A nanobody against a WYL domain-containing protein

The surface this nanobody covers, on a WYL domain-containing protein from Streptosporangiaceae, is built from strands, short helical stretches and loops. Exposed hydrophobic side chains lie there among charged ones. All structures and outcomes described here are computed predictions, not measurements.

Target sequence: MPIRTAIAERHRLEFSYKGLPRTVTPWALGITKDGVWRVRAAQVGGFSSSGRAGDDLPKLFDVAGMSGLVLLPEHFEVPLQYRQDDSAFVRLDIQL

Starting nanobody: EVQLVESGGGLVQAGGSLRLSCVASGITISSDVMAWYRQPPGNERDWVATIYEDNTYYADSVKGRFTVSRDNAKNTLYLQMNSLEPEDTATYYCWDVVNLIWGQGTLVTVSS

Predicted complex (target, then binder):
């Protein structure tokens, strides 16, 4: 599974979401409180309303809404502010 | 090579029951995260239920009426739908979350 690999090996992911291309650094994958499978990821490229570093806060992406998912060769570093056990998830599958 | 094929849809009166099946080939579903989604006519696709390991999760609109399960020997995912309402009318899709594979869908029509 590309998302699990990208989190485990700290790769960037690329996909289309709500009709726009996205490049993200994925942080966690699991089931959120509403029972939906989601990934917490920081968007680092593609189309967004902003692009400022301070506006790169991680978002929850609905995995079912992703298309054309590609594991990219570029790695990323775990952000210093990253904290494990994101409370949005009732069941974590994998995290940084 | 990986395929999911849904079946069991059809026309049913309100208050009735149906059991949907999703037969998997090319993968073993016992170790995967599997989900059911539905797309009502003219609307976006909605989450219905998820099975992950020994746990099941349901949308509020179907809790108590729908049950997701799997039979590992048959490599088949099921959705038992009871007390059906006209609002349950949709094309139902199974989804292999790990492999990002959708089935073709099976239409369920609930008449009043």
């Amino acid at each position: 599974m590309p998302i699990r690999t990208a989190i485990a090996e700290r790769h960037r992911l690329e996909f289309s979401y709500k009709g726009l291309p996205r490049t993200v650094t994925p942080w966690a994958l699991g089931i959120t409180k509403d029972g939906v499978w989601r990934v917490r990821a920081a968007q680092v490229g593609g189309f967004s309303s902003s692009g400022r570093a301070g506006d790169d806060l991680p978002k929850l992406f609905d995995v079912a809404g992703m298309s054309g998912l590609v594991l990219l060769p570029e790695h990323f570093e775990v952000p210093l502010q990253y904290r494990q056990d994101d409370s949005a998830f009732v069941r974590l599958d994998i995290q940084l | 090579e990986v395929q999911l094929v849904e079946s069991g849809g059809g026309l049913v009166q309100a208050g009735g029951s149906l059991r949907l099946s999703c037969v998997a080939s090319g993968i073993t579903i016992s170790s995967d995260v599997m989900a059911w989604y539905r797309q009502p006519p003219g609307n976006e696709r909605d989450w219905v239920a998820t099975i992950y390991e020994d746990n099941t999760y349901y949308a509020d609109s179907v809790k108590g009426r729908f049950t997701v399960s799997r039979d590992n020997a048959k490599n088949t995912l099921y959705l038992q739908m009871n007390s059906l309402e006209p609002e349950d009318t949709a094309t139902y899709y199974c989804w292999d979350v790990v492999n990002l594979i959708w089935g073709q869908g099976t239409l369920v029509t609930v008449s009043s």

Numbering runs sequentially along each chain and follows no antibody scheme. At the outset, the binder's CDR2 meets target I31, G35, W37, R91 and D93, while its CDR1 and CDR3 flank target W37. CDR3 and the framework cover target V63 and A64. Each step swaps binder residues in the working design, the best so far.

The first step combines Y52->R and Y57->R in CDR2 with L100->I in CDR3. Y52 lies against target I31, W37 and R91 and hydrogen-bonds to D93. Y57 rests on target I31, and L100 grazes target V63 and L69. The predicted result is severely impaired binding, and the swaps are dropped. No reliable pose emerges. Arginines near target R91 may be repelled, though no single swap can be blamed.

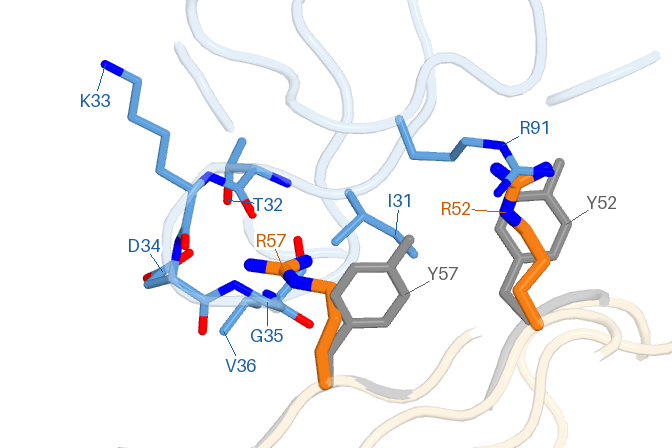
Y52->R and Y57->R overlaid on the earlier pose near target I31, G35 and R91, with old side chains gray, new ones orange and target residues blue. Throughout, dashed lines are the polar contacts of just the one model drawn; some don't hold up in repeat predictions, and the text doesn't count them.

The next step pairs Y57->R with W95->Y, replacing the ring on target I31 and the CDR3 tryptophan on target V63 and A64. This variant is predicted to bind far more weakly than the working design and is discarded. Its placement is uncertain. Both swaps plausibly reduce hydrophobic cover.

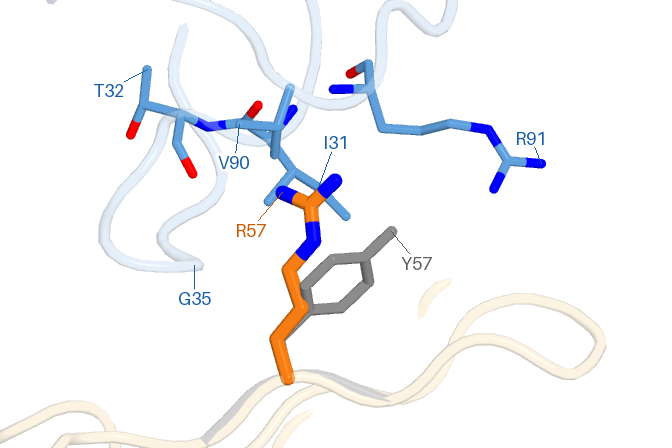
Y57->R overlaid on the earlier pose near target I31, V90 and R91.

Y52->K and Y57->L replace both CDR2 rings that touch target I31. In the model, the pair seems to diminish affinity sharply, and it is not kept. The complex is poorly defined. Leucine remains hydrophobic, but lysine gives up a broad ring and could bring positive charge close to target R91.

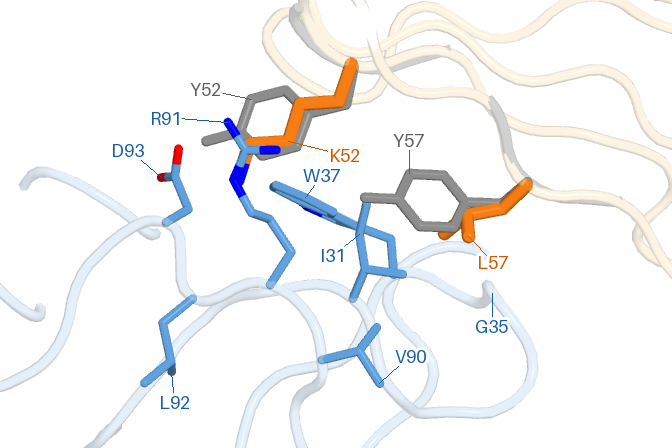
Y52->K and Y57->L overlaid on the earlier pose near target I31, W37, R91 and D93.

Y52->Q removes the tyrosine spanning target I31, W37, R91 and D93, while V98->Y enlarges a CDR3 residue that brushes target M1 and R4. With both present, the binder's hold is expected to loosen greatly, so the working design stands. No dependable pose is found, and lost packing in CDR2 cannot be distinguished from crowding in CDR3.

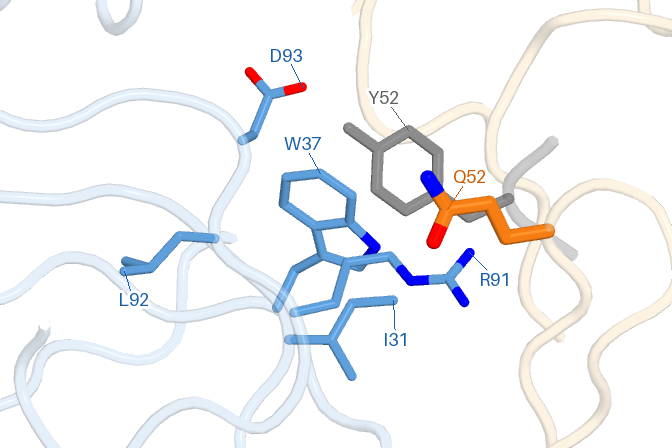
Y52->Q near target I31, W37, R91 and D93.

N55->D changes a CDR2 residue that only skims target R91. What follows is a predicted enhancement of binding, and this becomes the working design. D55 forms a salt bridge with target R91. Aspartate is nearly the same shape as asparagine, so the added charge is the likely cause.

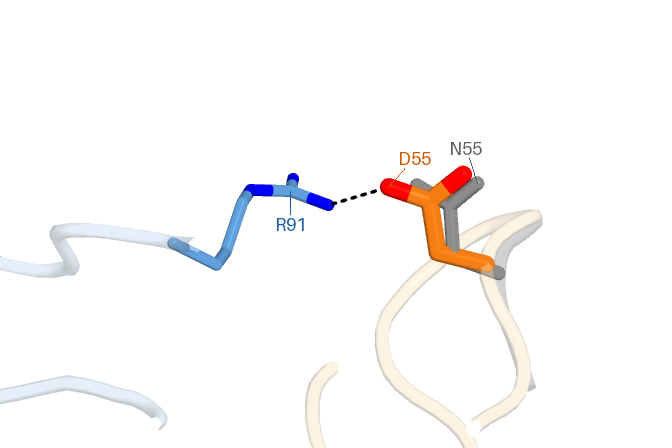
N55->D beside target R91.

V98->W replaces a CDR3 valine that now rests on target M1. The variant is a weaker binder in the prediction and is set aside. W98 reaches target M1, R4, W37 and D93, so wider contact brings no benefit. The bulky ring may hinder the charged groups from reaching water or other partners.

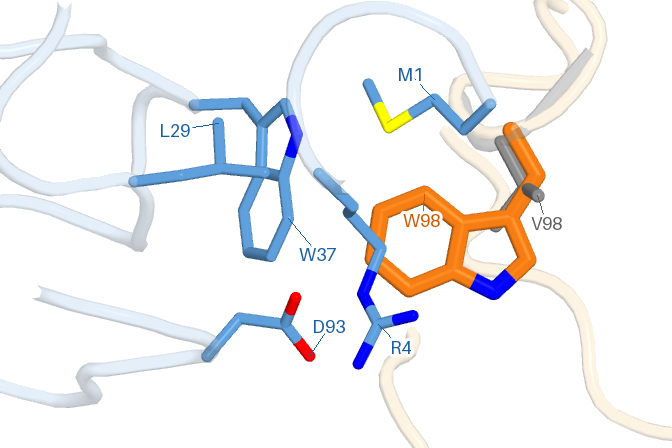
V98->W among target M1, R4, W37 and D93.

T50->N and D55->Q alter the CDR2 hydrogen bond to the backbone of target G35 and the salt bridge to target R91. Together they appear to diminish computed affinity, and neither is retained. N50 keeps the hydrogen bond and binder L100 settles against target L69, but Q55 hardly reaches R91. Losing the salt bridge is a likely cost, though the threonine may matter too.

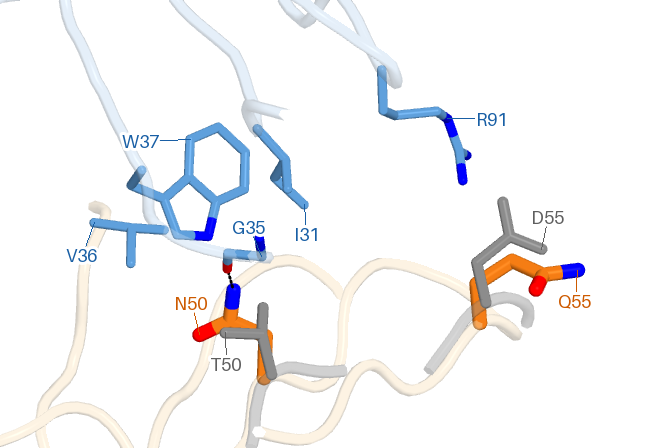
T50->N and D55->Q near target G35, W37 and R91.

V33->M in CDR1 and V97->W in CDR3 enlarge the valines against target W37, while E53->Y replaces a CDR2 glutamate paired with target R91. Given these swaps, the modelled hold loosens drastically, and they are abandoned. The binder cannot be placed with confidence. Crowding around target W37 is one possible reason.

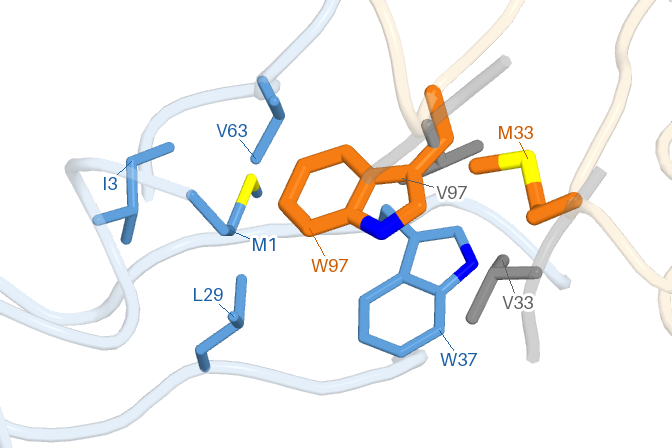
V33->M and V97->W near target M1, W37 and V63.

D32->Q neutralizes a CDR1 aspartate that forms a salt bridge with target R4 in the working design. The computed consequence is impaired binding, so D32 stays. Q32 finds no lasting contact with the target, which suggests that the charge is what engages the arginine.

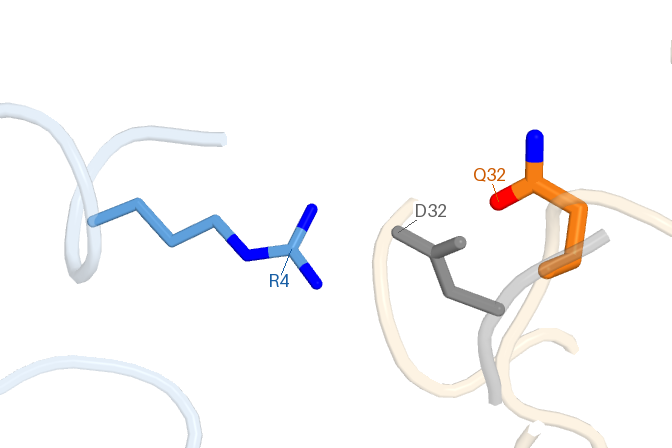
D32->Q beside target R4.

V33->N makes a contact with target W37 polar, and E53->K reverses the charge paired with target R91. This variant is predicted to bind more strongly and becomes the working design. N33 stays against W37 and hydrogen-bonds to target R4. Binder Y57 gains contact with target V90, and binder L100 with target L69. K53 sits near the like-charged R91, which should be unfavorable, so the other gains may outweigh it. Neither swap is tested alone.

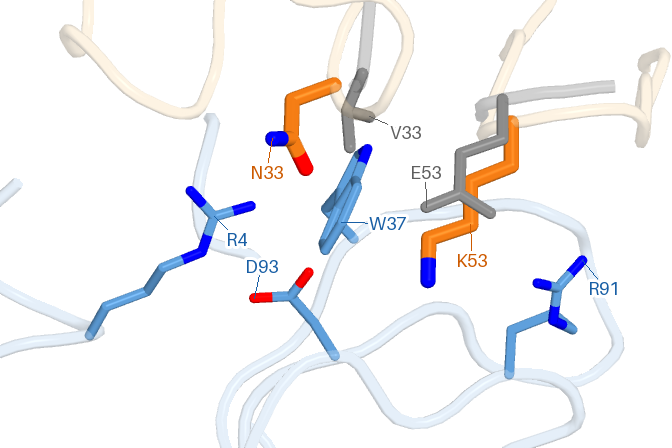
V33->N and E53->K near target R4, W37, R91 and D93.

T50->S removes a methyl group from the residue bonded to the backbone of target G35. This seems to diminish modelled affinity greatly, and threonine is retained. S50 still makes the hydrogen bond, so the contacts do not explain the loss. Threonine's branch may fill space or hold the hydroxyl in position.

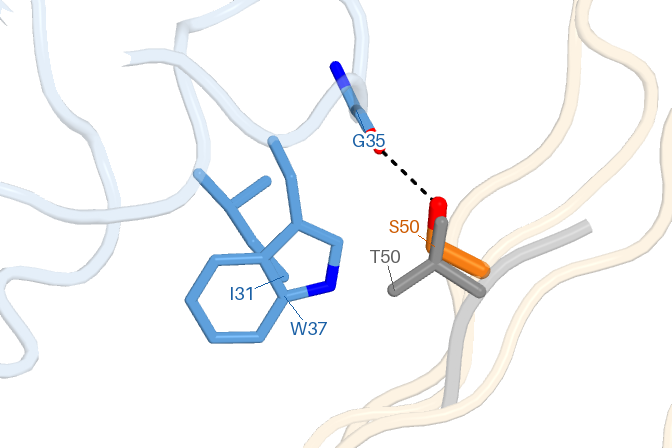
T50->S near target I31, G35 and W37.

Y52->L replaces the ring that touches target I31, W37 and R91 and hydrogen-bonds to D93. With leucine present, the hold is expected to loosen, and the swap is dropped. L52 keeps I31 and R91 but loses W37 and D93. Binder D54 gains a salt bridge to target R91, and binder K53 no longer lies near that arginine, yet these shifts apparently fail to repay the lost contacts.

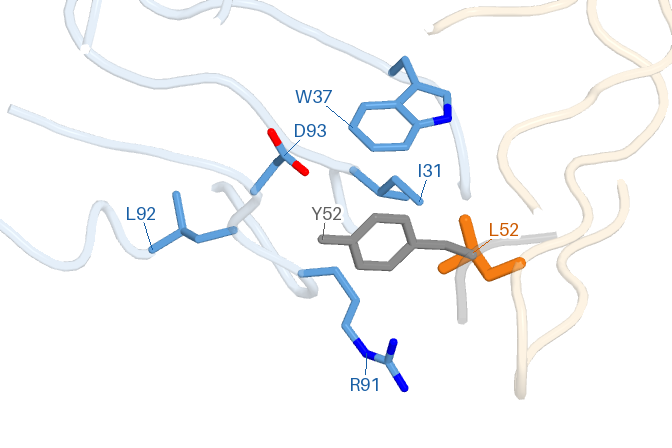
Y52->L near target I31, W37, R91 and D93.

Y52->D replaces the same ring, alongside V97->L and L100->M in CDR3. V97 touches target W37 and V63, and L100 touches target L69. The prediction is enhanced binding, and all three swaps enter the working design. D52 lies against target I31 and forms a salt bridge with R91, while binder D55 loses its own. L97 extends to target M1, M100 reaches target I3, V63, M66 and L69, and framework Y37 gains a hydrogen bond to target D62. Charge pairing and fuller hydrophobic packing probably both help, but their shares are unknown.

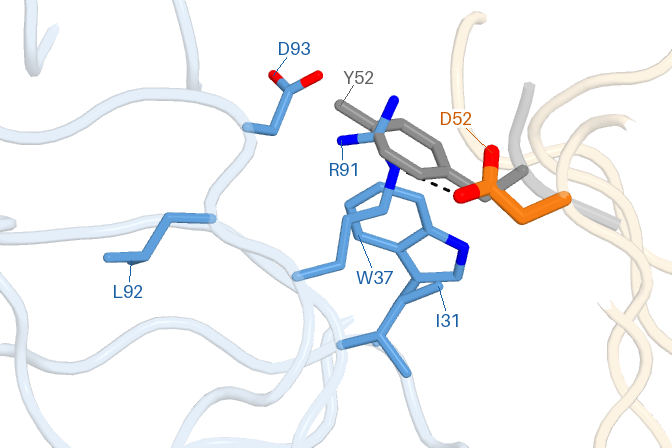
Y52->D near target I31, W37, R91 and D93.

L97->M changes the leucine against target M1, W37 and V63. The variant's predicted binding is about the same as the working design's, so leucine stays. M97 keeps M1 and W37 but loses V63, suggesting some latitude for hydrophobic side chains of this size.

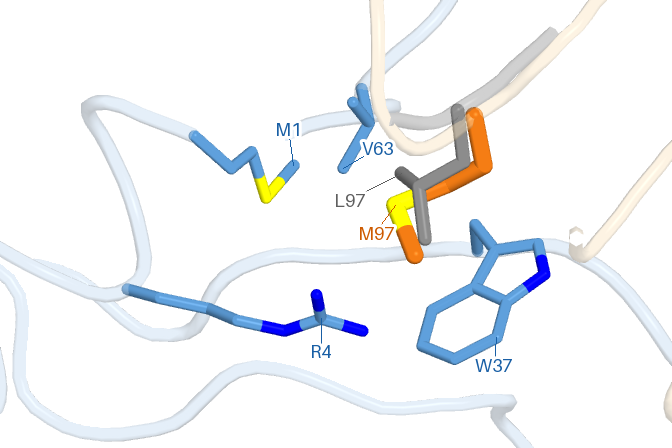
L97->M among target M1, W37 and V63.

D52->Y, K53->E and L97->V restore starting residues. They replace the aspartate paired with target R91, the lysine near it, and the leucine on target M1, W37 and V63. The reversal appears to diminish computed affinity and is not adopted. Y52 regains target W37 and D93, and binder E53 and D55 both pair with R91. However, V97 touches only W37, binder M100 loses target I3, and binder Y37 loses its bond to target D62. Extra salt bridges seem not to compensate for the poorer fit elsewhere.

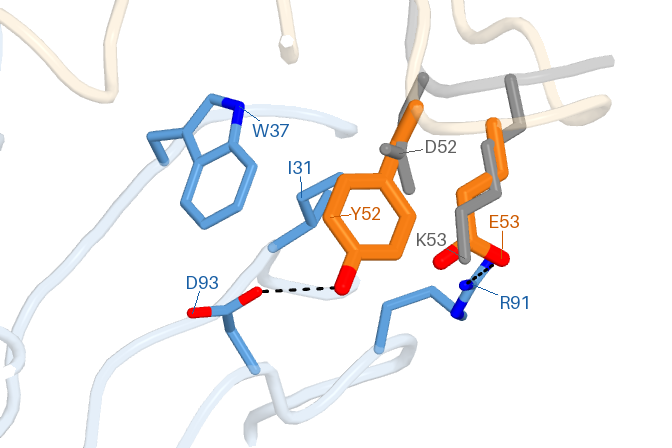
D52->Y and K53->E near target I31, W37, R91 and D93.

D52->E lengthens the acid that touches target I31 and pairs with R91. With glutamate present, the binder's grip is expected to hold essentially steady, and D52 stays. E52 makes the same contacts, so charge probably matters more than exact length.

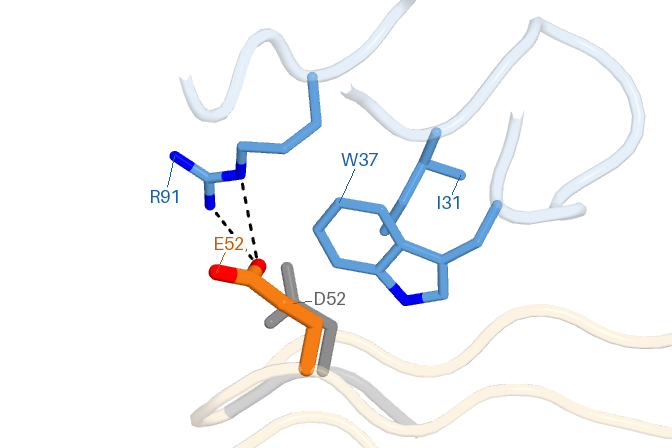
D52->E near target I31, W37 and R91.

D52->M removes that acid, Y58->N replaces a CDR2 tyrosine grazing target D34, and W95->F shrinks the ring on target W37, V63 and A64. Severe impairment of binding is predicted, and the swaps are discarded. No trustworthy pose results. Losing the salt bridge and reducing the ring could each contribute.

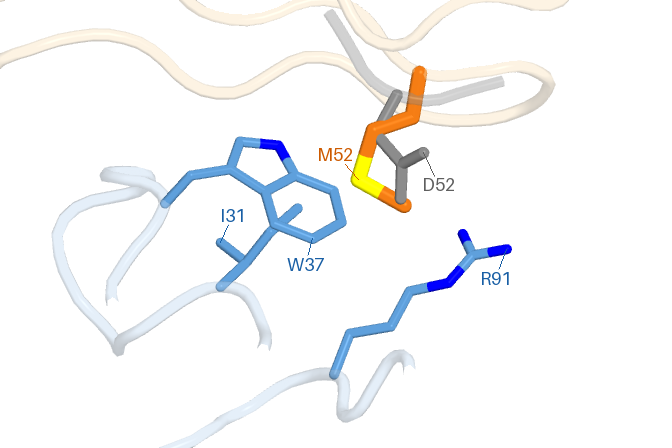
D52->M near target I31, W37 and R91.

N33->T alters a contact with target W37, and Y58->D puts an acid in place of the tyrosine at the edge of target D34. This variant is computed to bind far more weakly and is not kept. Both new residues retain those contacts, but binder D52 no longer lies snugly against target R91, and binder W95 loses target W37. Repulsion between binder D58 and target D34 might shift the binder, though neither swap is isolated.

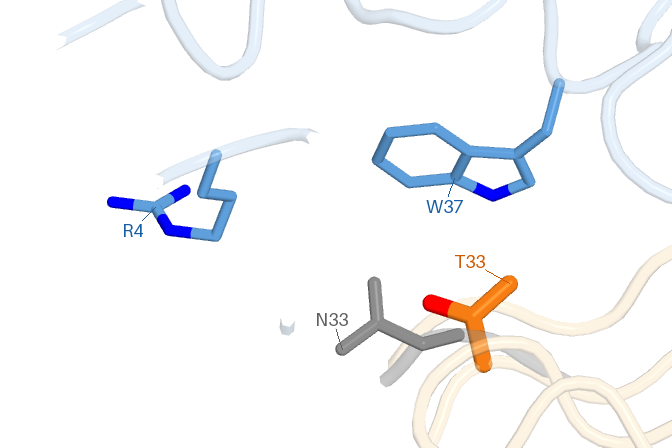
N33->T near target R4 and W37.

The best design overall carries V33->N, Y52->D, E53->K, N55->D, V97->L and L100->M. It has a confidently modelled interface and is predicted to bind far better than the starting nanobody.

Final nanobody: EVQLVESGGGLVQAGGSLRLSCVASGITISSDNMAWYRQPPGNERDWVATIDKDDTYYADSVKGRFTVSRDNAKNTLYLQMNSLEPEDTATYYCWDLVNMIWGQGTLVTVSS

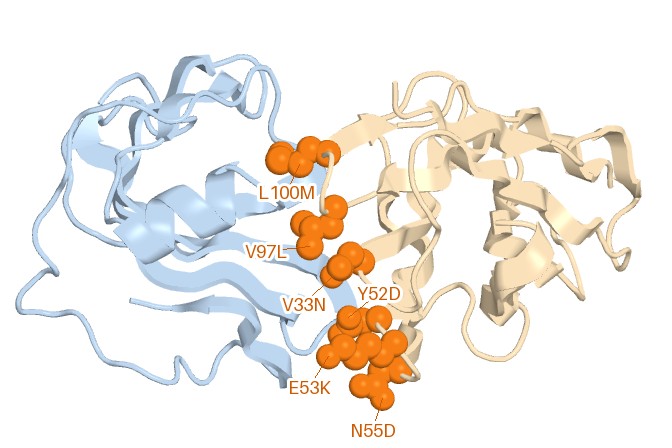
The whole final complex, with the target pale blue, the binder pale orange and side chains that differ from the start as orange spheres.

On this target, the predictions favor broad hydrophobic cover of W37, V63, A64 and the neighboring M1, I3, M66 and L69. The binder supplies it through W95, a leucine or methionine at 97, M100, and framework Y37 and W102, with N33 also against target W37. Binder W47 covers target D34 to V36, Y57 covers target I31, and threonine is preferred at 50 for the backbone of target G35. Target R91 favors a nearby acid, with aspartate or glutamate serving at binder 52. An acid at binder 32 is also preferred, although its bridge to target R4 is not evident in the final model.

The predictions argue against serine at binder 50, leucine at 52, glutamine at 32 and tryptophan at 98. With less certainty, since these swaps come only in combinations, they disfavor positive charge at 52 or 57, smaller rings at 95, an acid at 58, and added bulk at both 33 and 97.